# A minibinder against a LuxR-family regulator from Thiocystis

The target was a LuxR-family transcriptional regulator from Thiocystis, or possibly one domain of it. All structures and binding effects described here came from computation, not measurement.

Target sequence: MKPTSFRLPADALERLRTLTQPGESMAAVFQRALIALEGSPPPVSLDRLAARLDALEARLLALERERLPIVPDRPPMIAGDRDASILQRFQSGETKRAIARQLGIAESTVRAVLKRRAL

Starting binder: SKEIYRFYVSQTMRQRQNGKERPVRLPFYIEIVKEPDDPDGVDLTVYYENEEQEALVLSLMGAIIRLILAA

Folding the sequences together gives this model.
């Protein structure tokens, strides 16, 4: 089987459990979401789906930052210095998702930086 | 120790084979893993069988994120 993965905040399981009925497993929540998707028009392209998913992940990361005390996860940086940090982390073997999480930015931002740098 | 939560789901989709469409039940599952040395989050992985399911898998992951955002 093929895997595809996303990083979620630590309280994601607790949040999803609030959507279950008593005696219902979380599989039922996922099955209901799947049934709703089956009733929707098919997506236009995988690239649009990936971009939409990246935007949702960015919203999730932004929400996570709002719920925590404001303490910089990284030193304050000029935009160019951030790009260099992204490149250095990627070249050291960090995933695009891990870089985005550690820097508190959207994965799409990381991807755009790496694309501009011919990576 | 590592915590693993696994949820089994399935879909019915129409697959094109030899120019004919027919319904096929395609199983896949969702796995949530909490690593003991990572207190800040969990990893959600969707396991699926073929590339034809990828669009639905990405859509499902988006739906899951929206549910988390709403809760």
């Amino acid at each position: 089987m093929k895997p595809t993965s996303f990083r979620l905040p630590a309280d994601a399981l607790e949040r999803l459990r609030t959507l279950t009925q008593p005696g219902e497993s979380m599989a039922a929540v996922f099955q209901r979401a799947l049934i709703a998707l089956e009733g929707s028009p098919p997506p236009v392209s995988l690239d649009r789906l990936a971009a939409r998913l990246d935007a949702l992940e960015a919203r999730l990361l932004a929400l996570e930052r709002e719920r925590l005390p404001i303490v910089p996860d990284r030193p304050p940086m000029i935009a160019g210095d951030r790009d260099a940090s992204i490149l250095q982390r990627f070249q050291s073997g960090e995933t695009k998702r891990a870089i985005a999480r550690q820097l508190g930015i959207a994965e799409s931002t990381v991807r755009a930086v790496l694309k501009r740098r011919a990576l | 120790s590592k915590e693993i939560y696994r949820f089994y789901v399935s879909q019915t989709m129409r697959q094109r084979q030899n120019g004919k469409e027919r319904p096929v039940r395609l199983p896949f599952y969702i796995e949530i893993v909490k690593e003991p040395d990572d207190p800040d989050g969990v990893d959600l992985t969707v396991y699926y069988e073929n590339e034809e399911q990828e669009a639905l898998v990405l859509s499902l992951m988006g739906a899951i994120i929206r549910l988390i955002l709403a809760a």

The 71-residue binder had three strands and a helix. Its third strand paired with the target's N-terminal strand through backbone hydrogen bonds to target Lys2, Thr4, Phe6 and Leu8. Its first two strands lay against the target helix bearing Phe30 and Leu34. The binder's helix met a broad, leucine-rich surface that included target Leu16, Leu37, Leu53 and Leu60.

## Gln11→His + Val42→Ile

Scoring Gln11→His + Val42→Ile suggested better binding. Ile42 kept the backbone bond to target Leu8 and, one carbon larger, also reached target Leu13. His11 only grazed target Leu34, where glutamine had packed. Neither mutation was tested alone. This mutant became the parent, the best design so far and the base for further mutations.

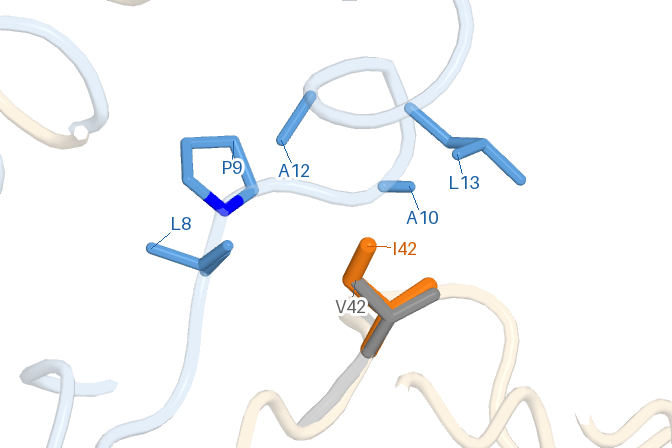
Val42→Ile, with the old side chain gray, the new one orange, and target residues including Leu8 and Leu13 blue. Dashes in these pictures mark polar contacts in a single prediction; the discussion ignores those that don't recur across predictions.

## Leu58→Ile

Introducing Leu58→Ile into the binder's helix lowered its predicted affinity. Isoleucine retained the contact with target Leu49 and added target Leu53, so the contacts did not explain the loss. Its β-branch may have suited the helix less well. The parent was kept.

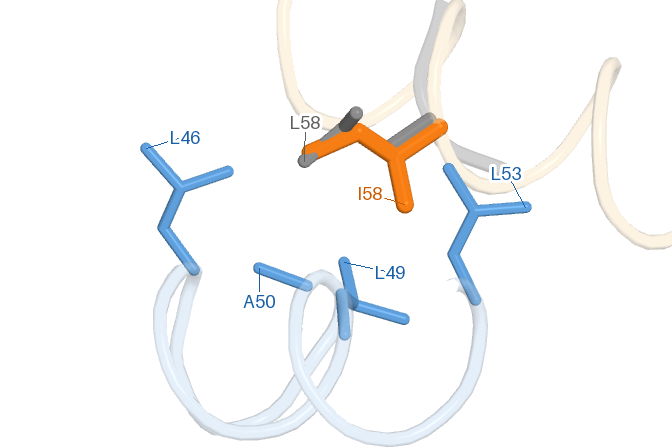
Leu58→Ile beside target Leu49 and Leu53.

## Tyr48→Asn + Glu54→His

Once Tyr48→Asn + Glu54→His was introduced, the design became a weaker binder in the model and was set aside. Tyr48 had bonded to the backbone of target Lys2 and covered Thr4, whereas asparagine merely brushed target Met1. His54 traded packing against target Leu46 for a hydrogen bond to Thr4. The binder shifted, and fraying of the strand pair was a plausible cost.

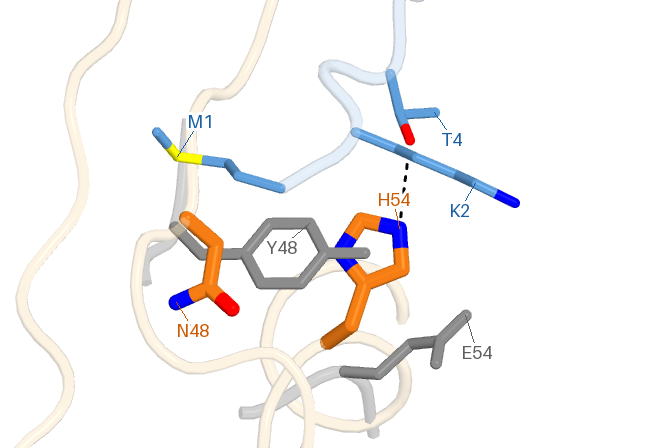
Tyr48→Asn + Glu54→His near target Met1, Lys2 and Thr4.

## Phe7→Met + Ile30→Val

Against Phe7→Met + Ile30→Val, the parent remained the better predicted binder. Met7 met the same target residues as phenylalanine (Met26, Ala27 and Phe30), and Val30 still touched target Phe30, but the binder moved. A flexible chain and a shorter one perhaps filled this face of the sheet less snugly.

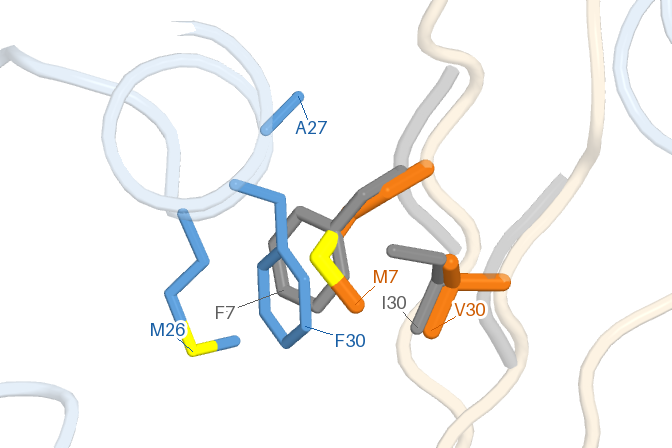
Phe7→Met + Ile30→Val against target Met26, Ala27 and Phe30.

## Tyr5→Ile + Ile68→His

Incorporating Tyr5→Ile + Ile68→His reduced computed affinity, and neither was kept. On the first strand, Ile5 held target Leu13 and added Met26. Near the helix end, His68 lost isoleucine's contacts with target Leu8 and Leu16 and its backbone bond to target Arg15. A polar ring may have been poorly suited to those leucines.

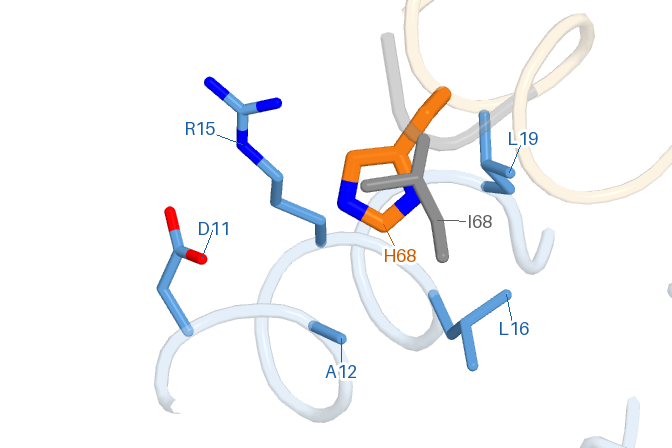
Ile68→His among target Ala12, Arg15 and Leu16.

## Leu60→Phe

Evaluation of Leu60→Phe suggested better binding. From the binder's helix, leucine had touched target Leu34 and Leu37. Phenylalanine kept both and extended to target Phe30. The larger aromatic ring probably filled this hydrophobic space more completely, and it was carried forward.

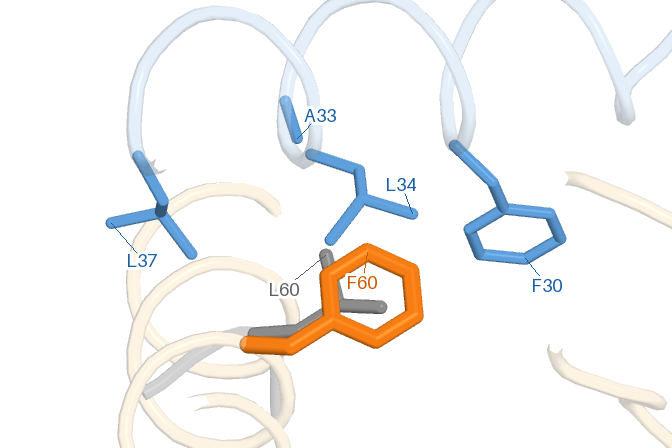
Leu60→Phe against target Phe30, Leu34 and Leu37.

## Ile42→Trp + Leu58→Trp

Introducing Ile42→Trp + Leu58→Trp sharply lowered predicted affinity, so the parent stood. Trp42 kept its predecessor's partners and added target Ala10, while Trp58 still lay against target Leu49, Ala50 and Leu53. These contacts offered no explanation, although one or both indoles may have been too bulky.

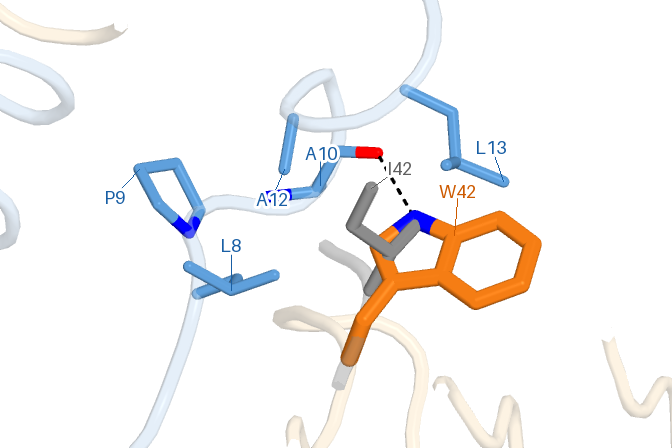
Ile42→Trp beside target Leu8, Ala10 and Leu13.

## Glu51→Asp + Ile68→Val

With Glu51→Asp + Ile68→Val, the design became a tighter predicted binder and the new parent. Asp51 preserved the salt bridge to target Lys2. Val68 kept target Ala12, Leu16 and the bond to Arg15, while exchanging target Leu8 for Leu60. Binder Leu44 and Ile64 now reached target Phe6, hinting at closer seating, though neither mutation could be credited alone.

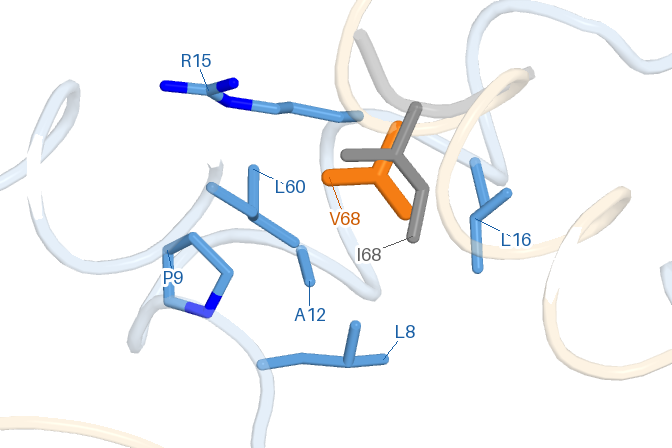
Ile68→Val among target Leu8, Ala12, Leu16 and Leu60.

## Ile32→Leu

The Ile32→Leu mutant roughly matched the parent in modelled binding and was not adopted. Both isomers on the second strand only skimmed target Leu13 and Phe30, and leucine's added approaches to target Leu8 and Met26 were also faint. The position appeared too peripheral for this swap to matter.

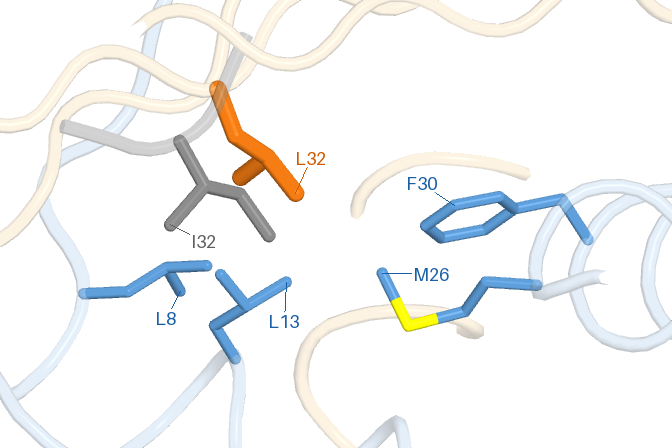
Ile32→Leu near target Leu8, Leu13, Met26 and Phe30.

## Val57→Leu + Leu67→Val

Incorporating Val57→Leu + Leu67→Val greatly reduced predicted affinity, and the pair was discarded. Val57 had rested on target Thr4, but leucine found no stable partner. Residue 67 left target Leu19 for target Leu60. The binder shifted and its Thr12 lost a bond to target Glu38, suggesting that these helix changes disturbed the wider fit.

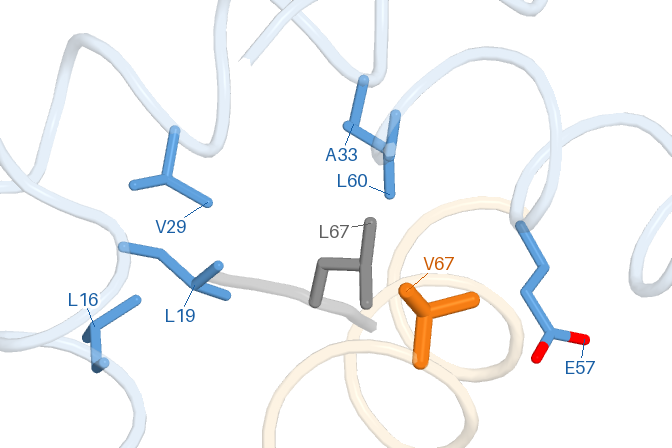
Leu67→Val with target Leu16, Leu19 and Leu60.

## Phe7→Tyr + Ile32→Leu + Val46→Ile + Leu69→Ala

Scoring Phe7→Tyr + Ile32→Leu + Val46→Ile + Leu69→Ala suggested better binding, and all four entered the parent. Tyr7 kept a ring against target Met26, Ala27 and Phe30, and Ile46 kept the backbone bond to target Thr4. Leu32 remained peripheral, while Ala69 largely withdrew from target Leu60. Elsewhere, binder Asp40 gained a backbone bond to target Ala10, and binder Asp43 lost its salt bridge to target Arg7. The contacts did not single out a cause.

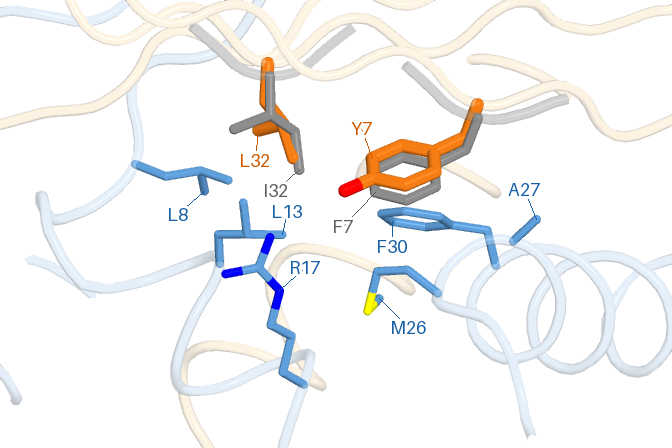
Phe7→Tyr + Ile32→Leu near target Leu13, Met26, Ala27 and Phe30.

## Ile42→Val + Ile65→Ser

Introducing Ile42→Val + Ile65→Ser lowered computed affinity, leaving the parent unchanged. Val42 kept its backbone bond to target Leu8 but no longer packed against that residue. Ile65 had bridged target Phe6 and Leu56, whereas small, polar serine scarcely reached the target. Lost hydrophobic burial was the likely cost.

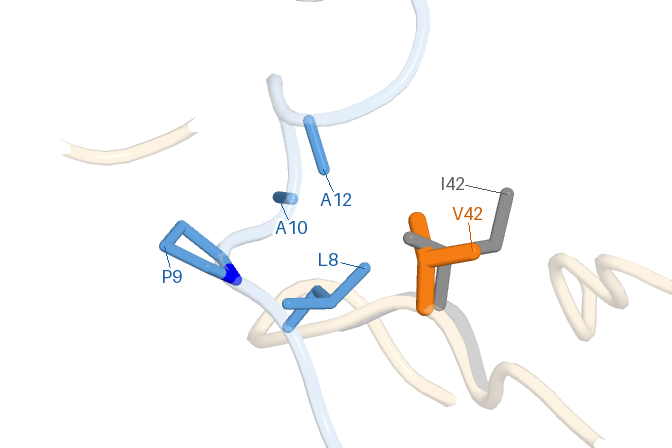
Ile42→Val beside target Leu8 and Ala10.

## Leu44→Met + Leu56→Val

Once Leu44→Met + Leu56→Val was introduced, the design became a weaker predicted binder and was dropped. Met44 preserved the strand pairing and added packing against target Phe6 and Phe30. In the helix, Val56 lost target Leu37 and nearly lost Leu34. Either valine's short reach or methionine's flexibility could have been responsible.

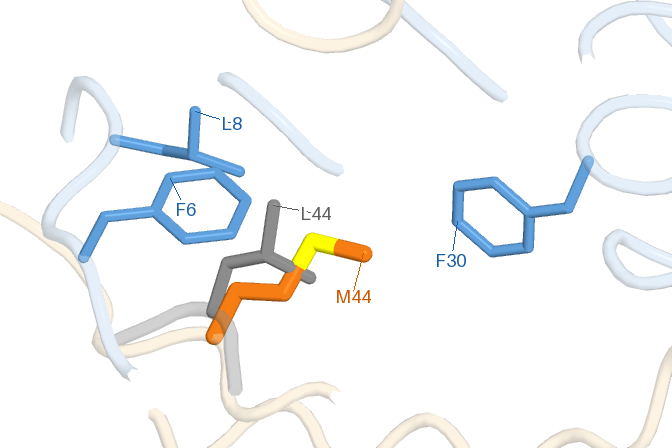
Leu44→Met among target Phe6, Leu8 and Phe30.

## Tyr29→Gln + Leu44→Lys

Against Tyr29→Gln + Leu44→Lys, the parent remained by far the better predicted binder. The mutant could not be placed reliably on the target, so its contacts were unknown. Tyr29 had touched target Met1, and Leu44 had packed against target Leu8 within the strand pair. Burying a charge at position 44 was a plausible liability.

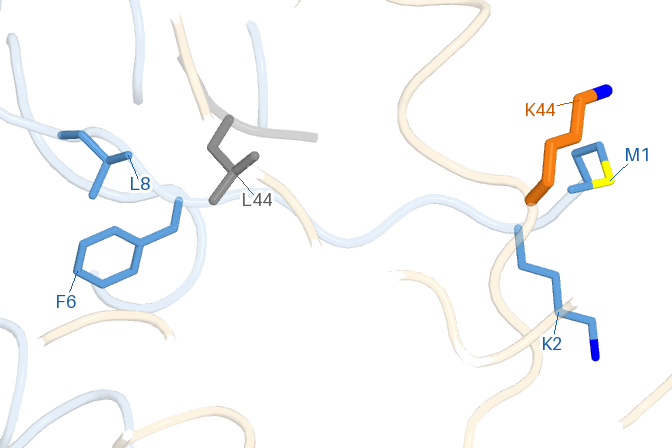
Leu44→Lys, laid onto the parent's pose, near target Phe6 and Leu8.

## Pro39→His + Ile42→Val

Incorporating Pro39→His + Ile42→Val left predicted affinity about the same, and the parent was retained. Either loop residue at 39 only grazed target Ala10. Val42 kept its backbone bond and exchanged packing against target Leu8 for Leu13. Valine thus seemed tolerable, which pointed toward Ser65 as the source of the earlier loss.

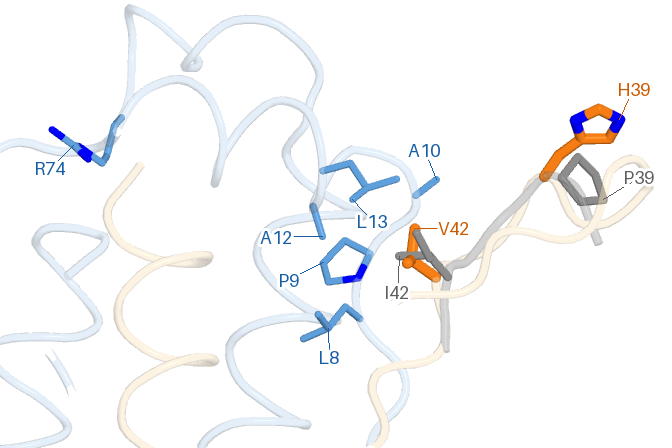
Pro39→His + Ile42→Val near target Leu8, Ala10 and Leu13.

## Lys34→Glu + Ile46→Thr

Evaluation of Lys34→Glu + Ile46→Thr suggested far poorer binding, and neither was kept. Binder residue 34 stayed at the fringe near target Ala10, and Thr46 retained the backbone bond to target Thr4. These contacts did not explain the drop. However, binder Val57, Phe60 and Met61 each lost a target contact, so a polar residue at 46 may have unsettled the helix.

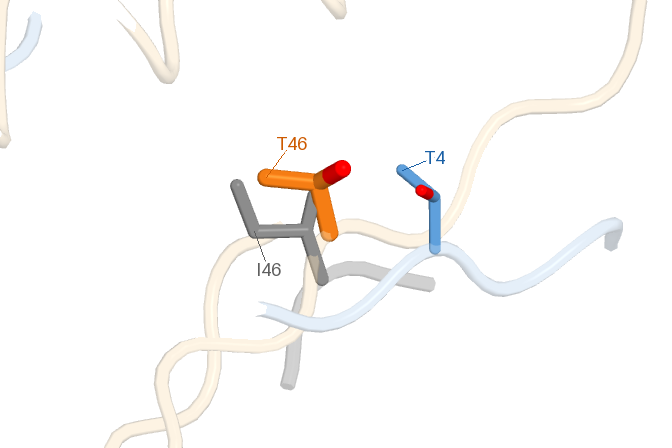
Ile46→Thr opposite target Thr4.

## Ile42→Asp + Tyr47→Arg

Introducing Ile42→Asp + Tyr47→Arg lowered modelled affinity, so the parent stood. Asp42 kept the backbone bond to target Leu8 but lost the packing against it. Arg47 lay along target Met1 and Pro3, as tyrosine had. Charged side chains probably suited these nonpolar neighbours less well.

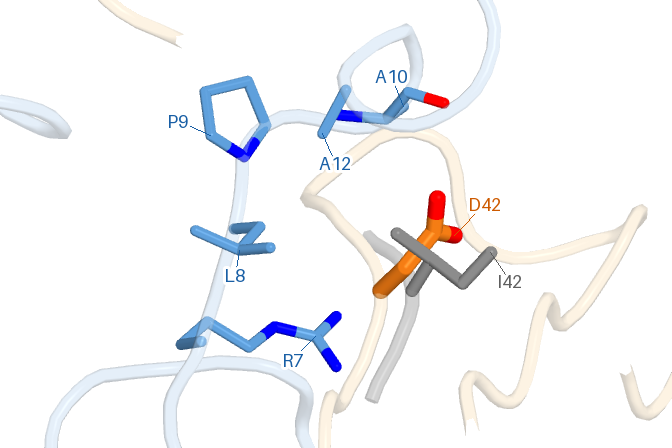
Ile42→Asp beside target Arg7, Leu8 and Ala10.

## The final design

The best design carried Phe7→Tyr + Gln11→His + Ile32→Leu + Val42→Ile + Val46→Ile + Glu51→Asp + Leu60→Phe + Ile68→Val + Leu69→Ala. It was predicted to bind far better than the starting design, with a confidently modelled interface.

Final binder: SKEIYRYYVSHTMRQRQNGKERPVRLPFYIELVKEPDDPDGIDLTIYYENDEQEALVLSFMGAIIRLVAAA

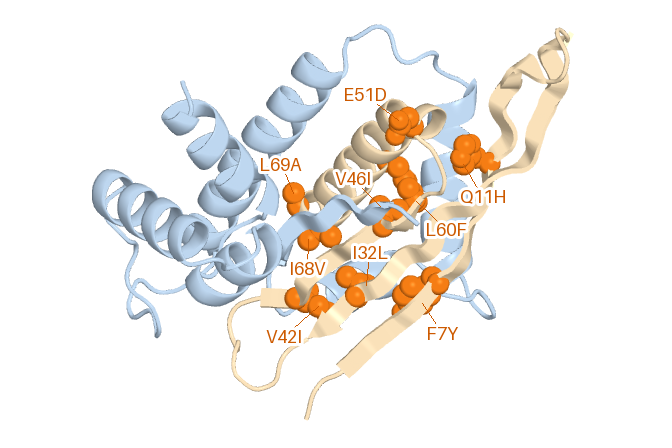
The final complex, with the target pale blue, the binder pale orange, and side chains that differ from the start as orange spheres.

## What the predictions favored

The predictions favored unbroken pairing of binder residues 42–48 with the target's N-terminal strand, with isoleucine or valine at 42 and 46, leucine at 44 and tyrosine at 48. Around target Phe30, they favored aromatic rings at binder positions 7 and 60. Leu60→Phe was the only improvement traced to a single mutation. Along the binder's helix, they favored leucine at 56, 58 and 67, isoleucine at 65, and valine at 57 and 68, while an acidic residue at 51 paired with target Lys2.

Isoleucine at 58 was disfavored on its own. The other warnings came from combined mutations and were less certain: charged or polar residues at 42, 44, 46, 65 and 68, asparagine at 48, tryptophans at 42 and 58, and shortening of the helix leucines. Added contacts alone did not guarantee better predicted binding.